Editing a nanobody against a PemK/MazF family toxin

The target is a type II toxin-antitoxin system PemK/MazF family toxin from Methanomicrobiales.

Target sequence: MCGRSTHTEGWRMTEPAQGSIILVDFSYSNQSQSKVRPALVVSNSRYNRISRDVIVMKITSRKPKMMAVGLTNADLSTGSLDHSSFVQADGIYALEKDLICDTIGIVNAAKMREIQNLVSELFSPDSE

Starting nanobody, numbered sequentially along the chain: QVQLVETGGGLVQAGGSLRLSCAASGSTYRIVQMGWFRQAPGKEREFVATINLIAGSTYYADSVKGRFTISRDNGKNMVYLQMHSLKPEDTAIYYCAARASVYADVSSPKEYWGQGTQVTVSS

All structures and binding effects here are predicted by computation, not measured in a laboratory.

1. Is binding gained or reduced on changing the binder's alanine 55 to leucine? Result: Gained, by prediction. In CDR2, Ala55 only grazes the target's Thr14, whereas Leu55 rests against both Thr14 and Thr103. The added nonpolar surface probably outweighs the hydrogen bonds lost from the binder's Asn52 and Ser101. This mutant becomes the running best.

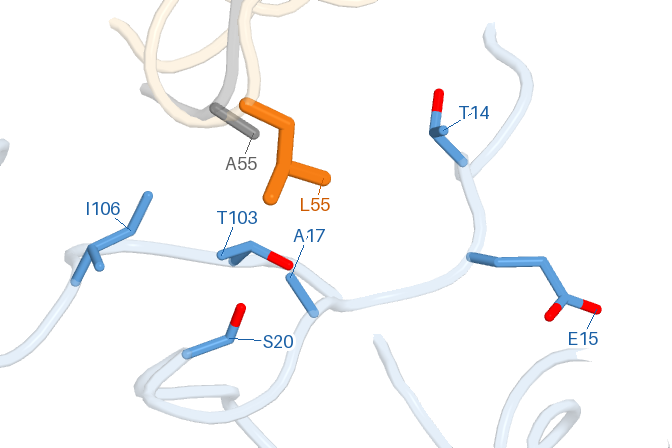
Alanine 55 to leucine near the target's Thr14 and Thr103, with the old side chain gray, the new one orange and target residues blue. The close-ups each come from a single predicted structure, whose polar contacts are dashed; the text follows the consensus of the predictions, so the two can differ.

2. Do threonine 50 to tryptophan and isoleucine 54 to tyrosine together make a better, worse or equivalent binder? Result: A far worse predicted binder. In CDR2, Thr50 lightly brushes the target's Gly10 and Trp11, while Ile54 lies against its Thr78, Thr103, Ile104 and Gly105. The mutant cannot be placed reliably, so its contacts are unknown. Either large ring might crowd the interface, and both edits are dropped.

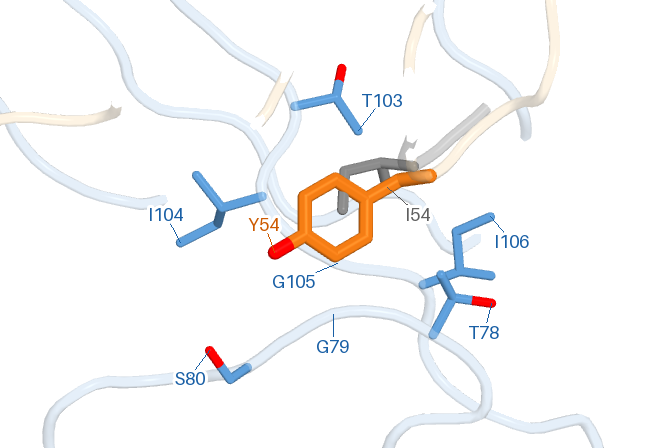
Isoleucine 54 to tyrosine, laid onto the earlier pose, near the target's Thr78, Thr103 and Ile104.

3. What happens to affinity on changing glutamate 111 to isoleucine? Result: Predicted affinity holds about steady. Glu111, in CDR3, hydrogen-bonds to the target's Thr8 and Trp11. Ile111 gives up those bonds but leans on Trp11, and the binder's Thr50 gains a hydrogen bond to the backbone of target Gly10. The exchange appears roughly even, and Glu111 stays.

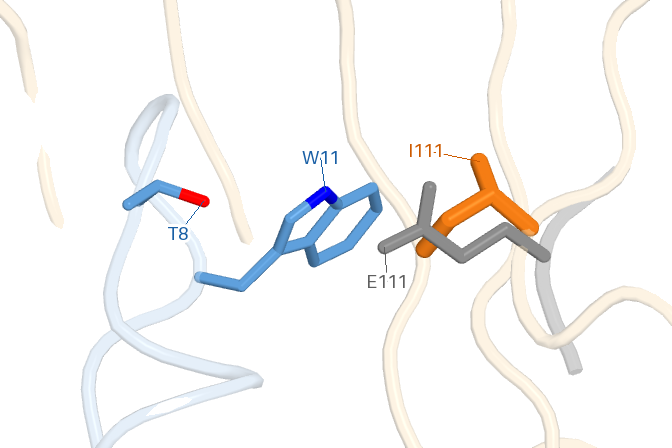
Glutamate 111 to isoleucine beside the target's Thr8 and Trp11.

4. Could you tell me whether the glycine 35 to aspartate mutant loses or gains affinity relative to the running best? Result: It is predicted to lose a great deal. Gly35, in CDR1, makes only faint contact with the target's Trp11, and the mutant has no dependable modelled placement. Burying a negative charge beside that largely nonpolar ring would plausibly be costly. The edit is discarded.

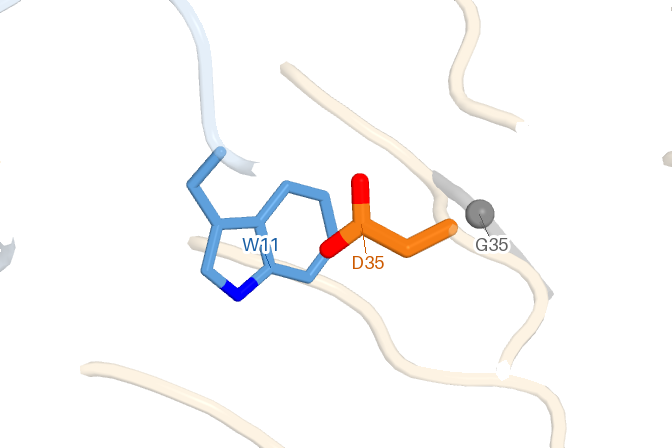
Glycine 35 to aspartate, laid onto the earlier pose, beside the target's Trp11.

5. Does binding survive isoleucine 54 to leucine plus tyrosine 103 to phenylalanine intact? Result: No, it is predicted to weaken greatly. Ile54 fits against the target's Thr78 and Thr103 through Gly105, and Tyr103 in CDR3 meets the target's Leu23, Pro38 and Asp82. The edits merely move a branch and remove a hydroxyl, yet no trustworthy arrangement emerges. Their effects cannot be separated, and neither is kept.

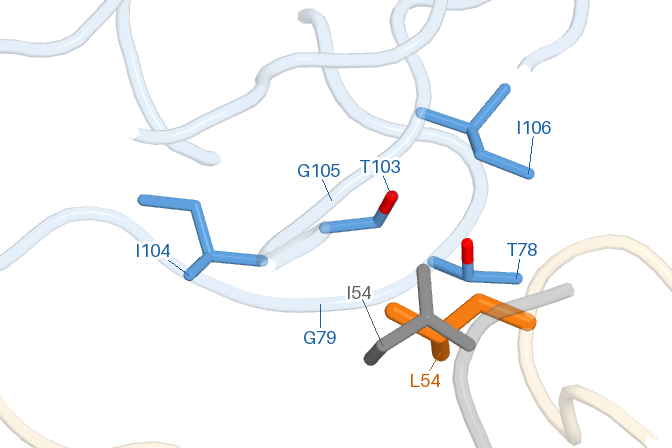
Isoleucine 54 to leucine near the target's Thr78, Thr103 and Ile104.

6. Is binding gained or reduced with serine 57 to threonine? Result: Neither; the prediction is essentially unchanged. Both residues at this CDR2 position touch and hydrogen-bond to the target's Thr14. Threonine preserves the hydroxyl, and its extra methyl finds no new partner. Ser57 remains.

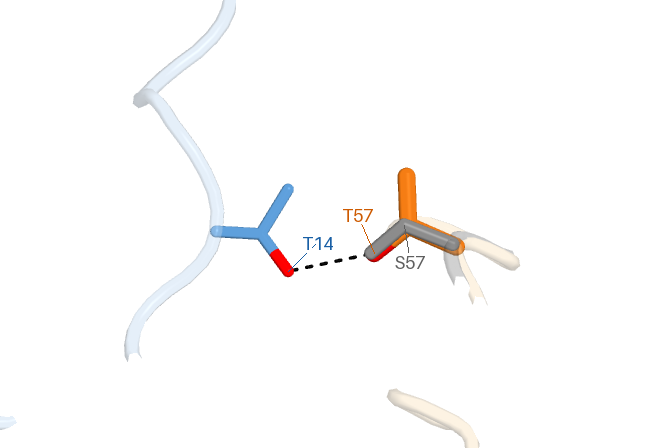
Serine 57 to threonine beside the target's Thr14.

7. Evaluate serine 101 to leucine: better binder, worse binder, or equivalent? Result: A much worse binder, as modelled. Ser101, in CDR3, sits just within reach of the target's Leu23, Asp102 and Ile104. Leucine might seem suited to the nonpolar neighbours, but the mutant's position on the target becomes uncertain. There may be too little room for so long a side chain, and Ser101 stays.

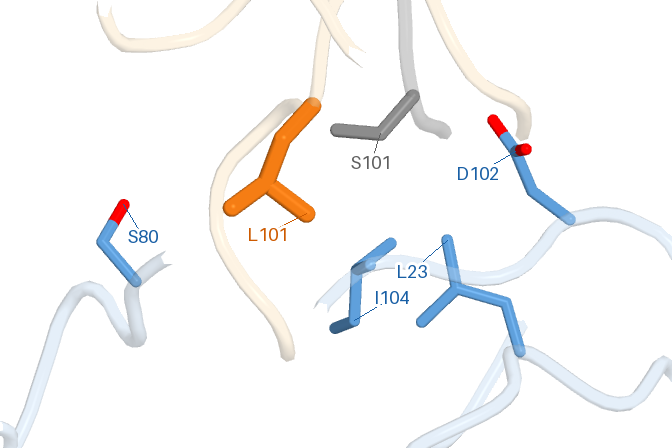
Serine 101 to leucine near the target's Leu23, Asp102 and Ile104.

8. What happens to affinity when glutamate 111 to phenylalanine is introduced? Result: Predicted affinity falls. Like isoleucine, Phe111 touches the target's Trp11 and forfeits the hydrogen bonds to Thr8 and Trp11. Here the binder's Tyr103 also loses contact with target Asp82. Since isoleucine is tolerated, the ring's size or shape is a likelier cause than the missing bonds alone. The edit is dropped.

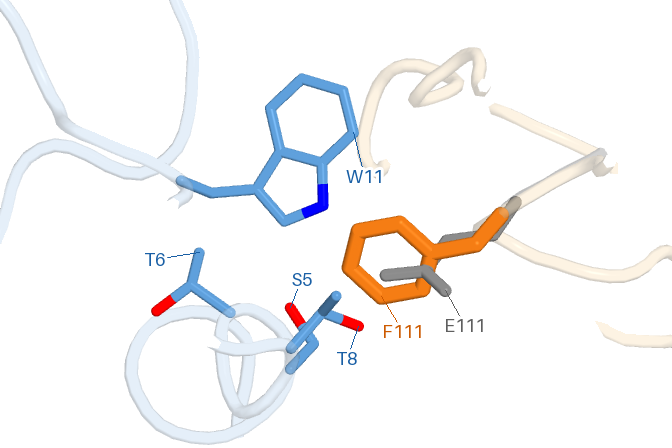
Glutamate 111 to phenylalanine near the target's Thr8 and Trp11.

9. Does the mutant with leucine 55 to aspartate and serine 101 to asparagine lose or gain affinity against the running best? Result: It loses predicted affinity. Asp55 trades leucine's nonpolar contacts with the target's Thr14 and Thr103 for a hydrogen bond to Thr14, while Asn101 presses closer to the target's Leu23 and Ile104. The binder's Ser57 and Val102 lose hydrogen bonds, although the Ile54 backbone gains one. Giving up Leu55 plausibly hurts, but either edit could be responsible, and neither carries forward.

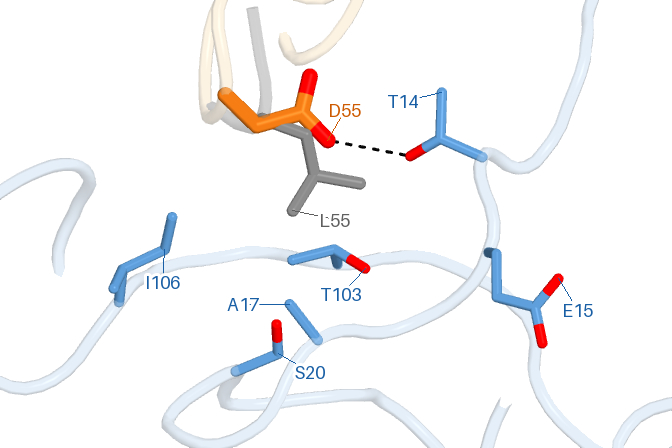
Leucine 55 to aspartate near the target's Thr14 and Thr103.

10. Does binding survive arginine 99 to serine together with glutamate 111 to glutamine? Result: No, it weakens sharply in the prediction. In CDR3, Arg99 lies against the target's Trp11 and forms a salt bridge with its Asp102, while Glu111 bonds to its Thr8 and Trp11. No reliable complex is obtained. Short, neutral serine could fill neither of arginine's roles, making it the likelier culprit, though that is not isolated. Both edits are discarded.

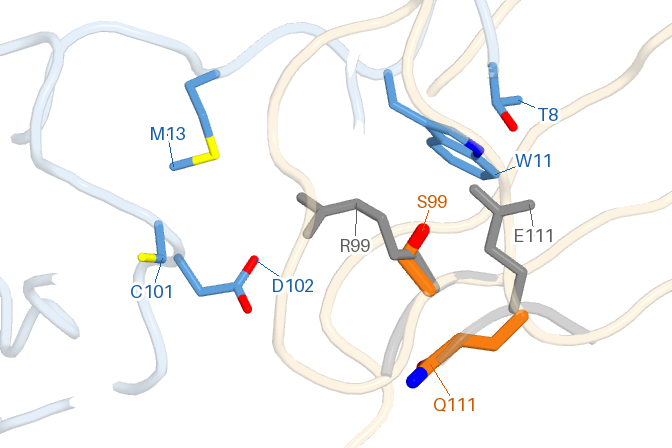
Arginine 99 to serine and glutamate 111 to glutamine, laid onto the earlier pose, near the target's Thr8, Trp11 and Asp102.

11. Is binding gained or reduced with glutamine 33 to arginine and tyrosine 103 to phenylalanine? Result: Reduced, by prediction. Gln33, in CDR1, touches the target's Trp11 and hydrogen-bonds to its Arg12 backbone. Arg33 still touches Trp11, bonds to that residue's backbone instead, and adds a salt bridge to target Asp102. The binder shifts, and Phe103 leaves the target's Leu23, Pro38 and Asp82 for Leu81 and Ile104. The new salt bridge apparently cannot offset the rearrangement, and neither edit stays.

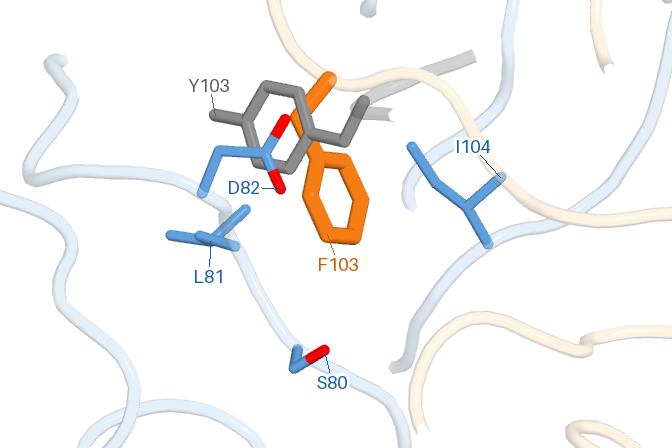
Tyrosine 103 to phenylalanine, with the old binder laid onto the new pose, near the target's Leu81, Asp82 and Ile104.

12. Evaluate isoleucine 54 to tyrosine alone: better, worse or equivalent? Result: A far worse predicted binder. Ile54 nestles against the target's Thr78 and Thr103 through Gly105, and with tyrosine there the binder again lacks a credible placement. This edit is thus enough to explain mutant 2, leaving Trp50's effect unknown. The site seems to need isoleucine's compact shape, so Ile54 remains.

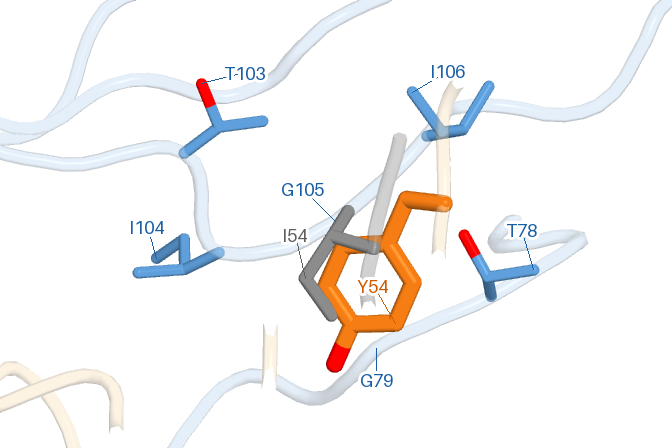
Isoleucine 54 to tyrosine near the target's Thr78, Ile104 and Gly105.

13. What happens to affinity with tyrosine 29 to serine and glycine 35 to valine? Result: Predicted affinity rises. In CDR1, Tyr29 skims the target's Ser80 and Asp82, and Ser29 skims only Ser80. Val35 fits against the target's Gly10 and Trp11, plausibly filling the space glycine leaves without aspartate's charge. The binder's Arg99 also gains a hydrogen bond to the backbone of target Cys2. The edits are not separated here, and both enter the new running best.

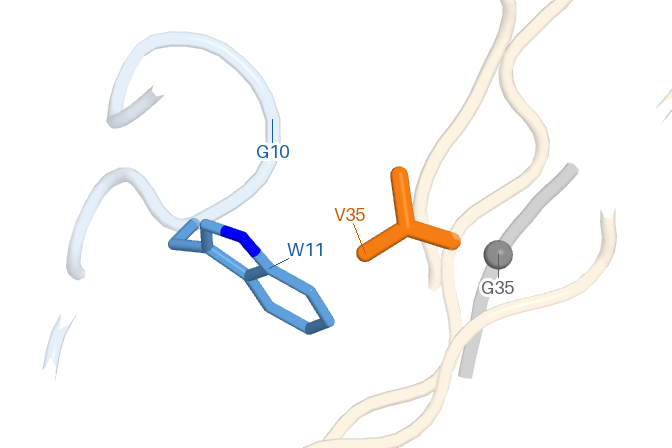
Glycine 35 to valine beside the target's Gly10 and Trp11.

14. Could you say whether valine 35 to glycine with tyrosine 59 to serine loses or gains affinity? Result: It loses affinity in the model. Gly35 gives up valine's close fit with the target's Gly10 and Trp11, while position 59 in CDR2 touches target Arg12 with either side chain. The binder's Val32 and Tyr103 also lose contact with target Ile104. This fits a useful role for Val35, although Ser59 may contribute. Neither edit is kept.

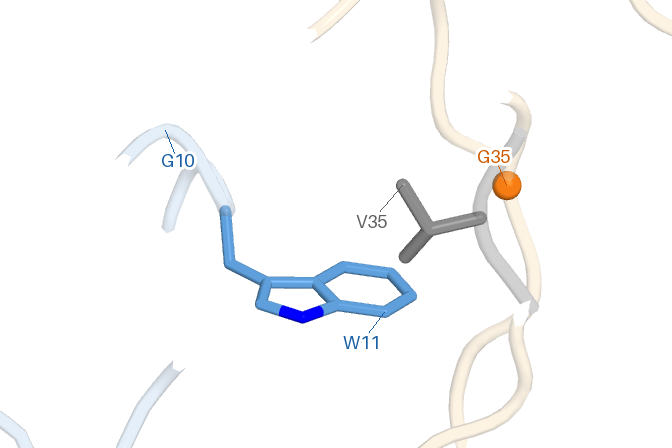
Valine 35 to glycine beside the target's Gly10 and Trp11.

15. Does binding survive arginine 30 to serine plus glutamate 111 to aspartate intact? Result: No, a large weakening is predicted. Arg30, in CDR1, forms a salt bridge with the target's Asp82, whereas Ser30 has no lasting contact. Glu111 by now hydrogen-bonds to the target's Ser5 backbone and Trp11; Asp111 touches Trp11 but makes neither bond. Either loss could matter, and both edits are dropped.

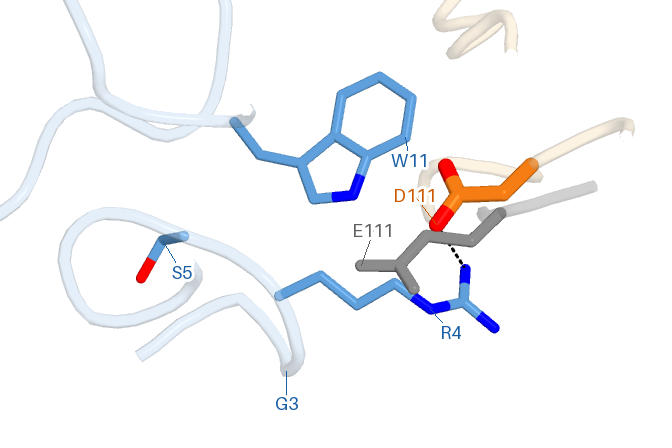
Glutamate 111 to aspartate near the target's Ser5 and Trp11.

16. Is binding gained or reduced with glutamate 111 to aspartate alone? Result: Greatly reduced, by prediction. Asp111 again misses the bonds to the target's Ser5 and Trp11, and the binder's Arg99 loses its links to target Cys2 and Asp102. Unlike the uncharged isoleucine tolerated earlier, this shortened acid may strand a charge beside Trp11. It suffices to explain mutant 15, leaving Arg30's worth unresolved. Glu111 stays.

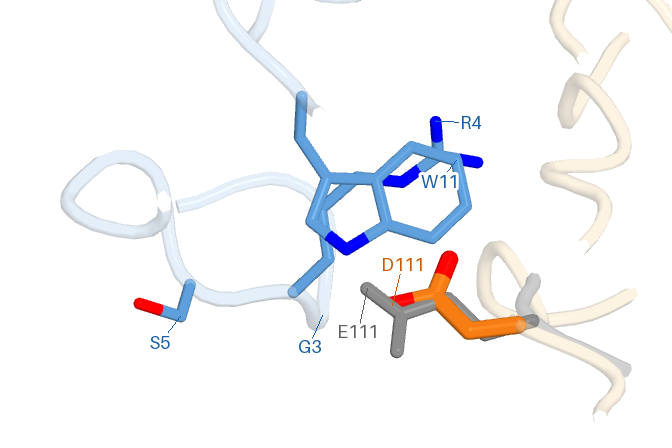
Glutamate 111 to aspartate with the target's Arg4, Ser5 and Trp11.

17. Evaluate serine 29 to tyrosine: better binder, worse binder, or equivalent? Result: About equivalent, as computed. Either residue only grazes the target's Ser80, and new contacts from the binder's Tyr103 and Ala104 to the target's His83 and Asp82, respectively, bring no clear benefit. Because this reversal changes so little, Val35 probably accounts for the gain in mutant 13. Ser29 remains.

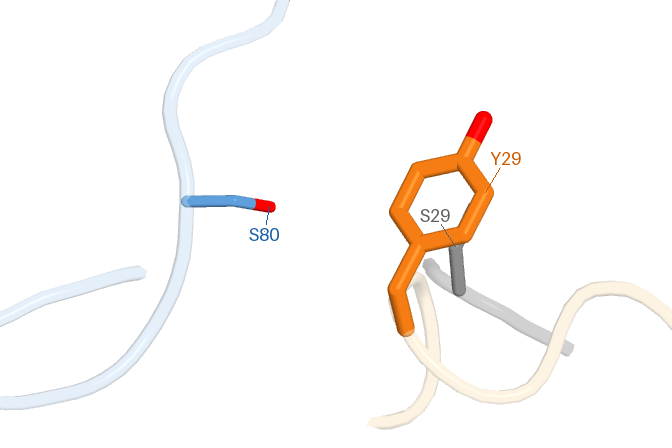
Serine 29 to tyrosine beside the target's Ser80.

18. What happens to affinity when serine 101 to proline is introduced? Result: Predicted affinity rises greatly. Pro101 turns serine's glancing contacts into a close fit against the target's Leu23 and Asp102. The binder's Phe37, Asn52 and Tyr59 gain contacts with target Thr8, Thr14 and Met13, respectively, while Glu111 loses its bond to Trp11. Proline's compact ring may fit where leucine and asparagine extend too far, and may also stiffen CDR3 in a favorable shape. This mutant becomes the running best.

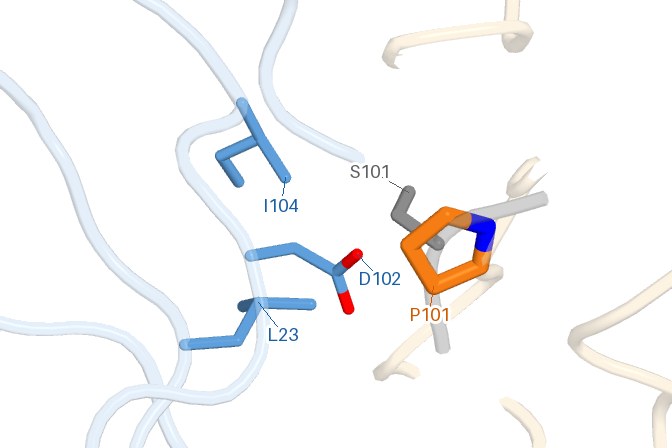
Serine 101 to proline near the target's Leu23, Asp102 and Ile104.

The best design overall is mutant 18, which differs from the start by Ser29, Val35, Leu55 and Pro101. It is predicted to bind far better, with a confidently modelled interface.

Final sequence: QVQLVETGGGLVQAGGSLRLSCAASGSTSRIVQMVWFRQAPGKEREFVATINLILGSTYYADSVKGRFTISRDNGKNMVYLQMHSLKPEDTAIYYCAARAPVYADVSSPKEYWGQGTQVTVSS

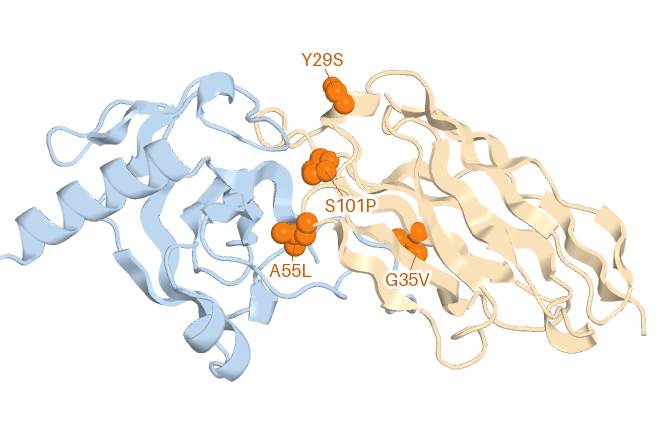
The whole final complex, with the target pale blue, the binder pale orange and side chains that differ from the start as orange spheres.

What does this target want from a binder? The predictions favor close, mostly nonpolar contact in three areas. The target's Trp11 is surrounded by the binder's Gln33, Val35, Phe37, Ala97, Arg99 and Glu111, with a small hydrophobic side chain preferred at 35. The target's strand from Thr103 to Ile106 takes the binder's Ile54, while neighbouring Leu55 covers target Thr14 and Thr103. The target's Leu23 meets the binder's compact, rigid Pro101 and aromatic Tyr103.

The predictions also favor keeping the long charged side chains. The binder's Arg99 and Arg30 pair with the target's Asp102 and Asp82, respectively, though neither is edited alone, and Glu111 reaches target Ser5. Binder positions 29 and 57 tolerate the alternatives tried.

The single edits predicted to do most harm are aspartate at binder position 35 or 111, both beside the target's Trp11, tyrosine at 54 and leucine at 101. Phenylalanine at 111 is also disfavored. Phenylalanine at 103 appears only in paired edits, both predicted to weaken binding, so tyrosine is the safer choice there.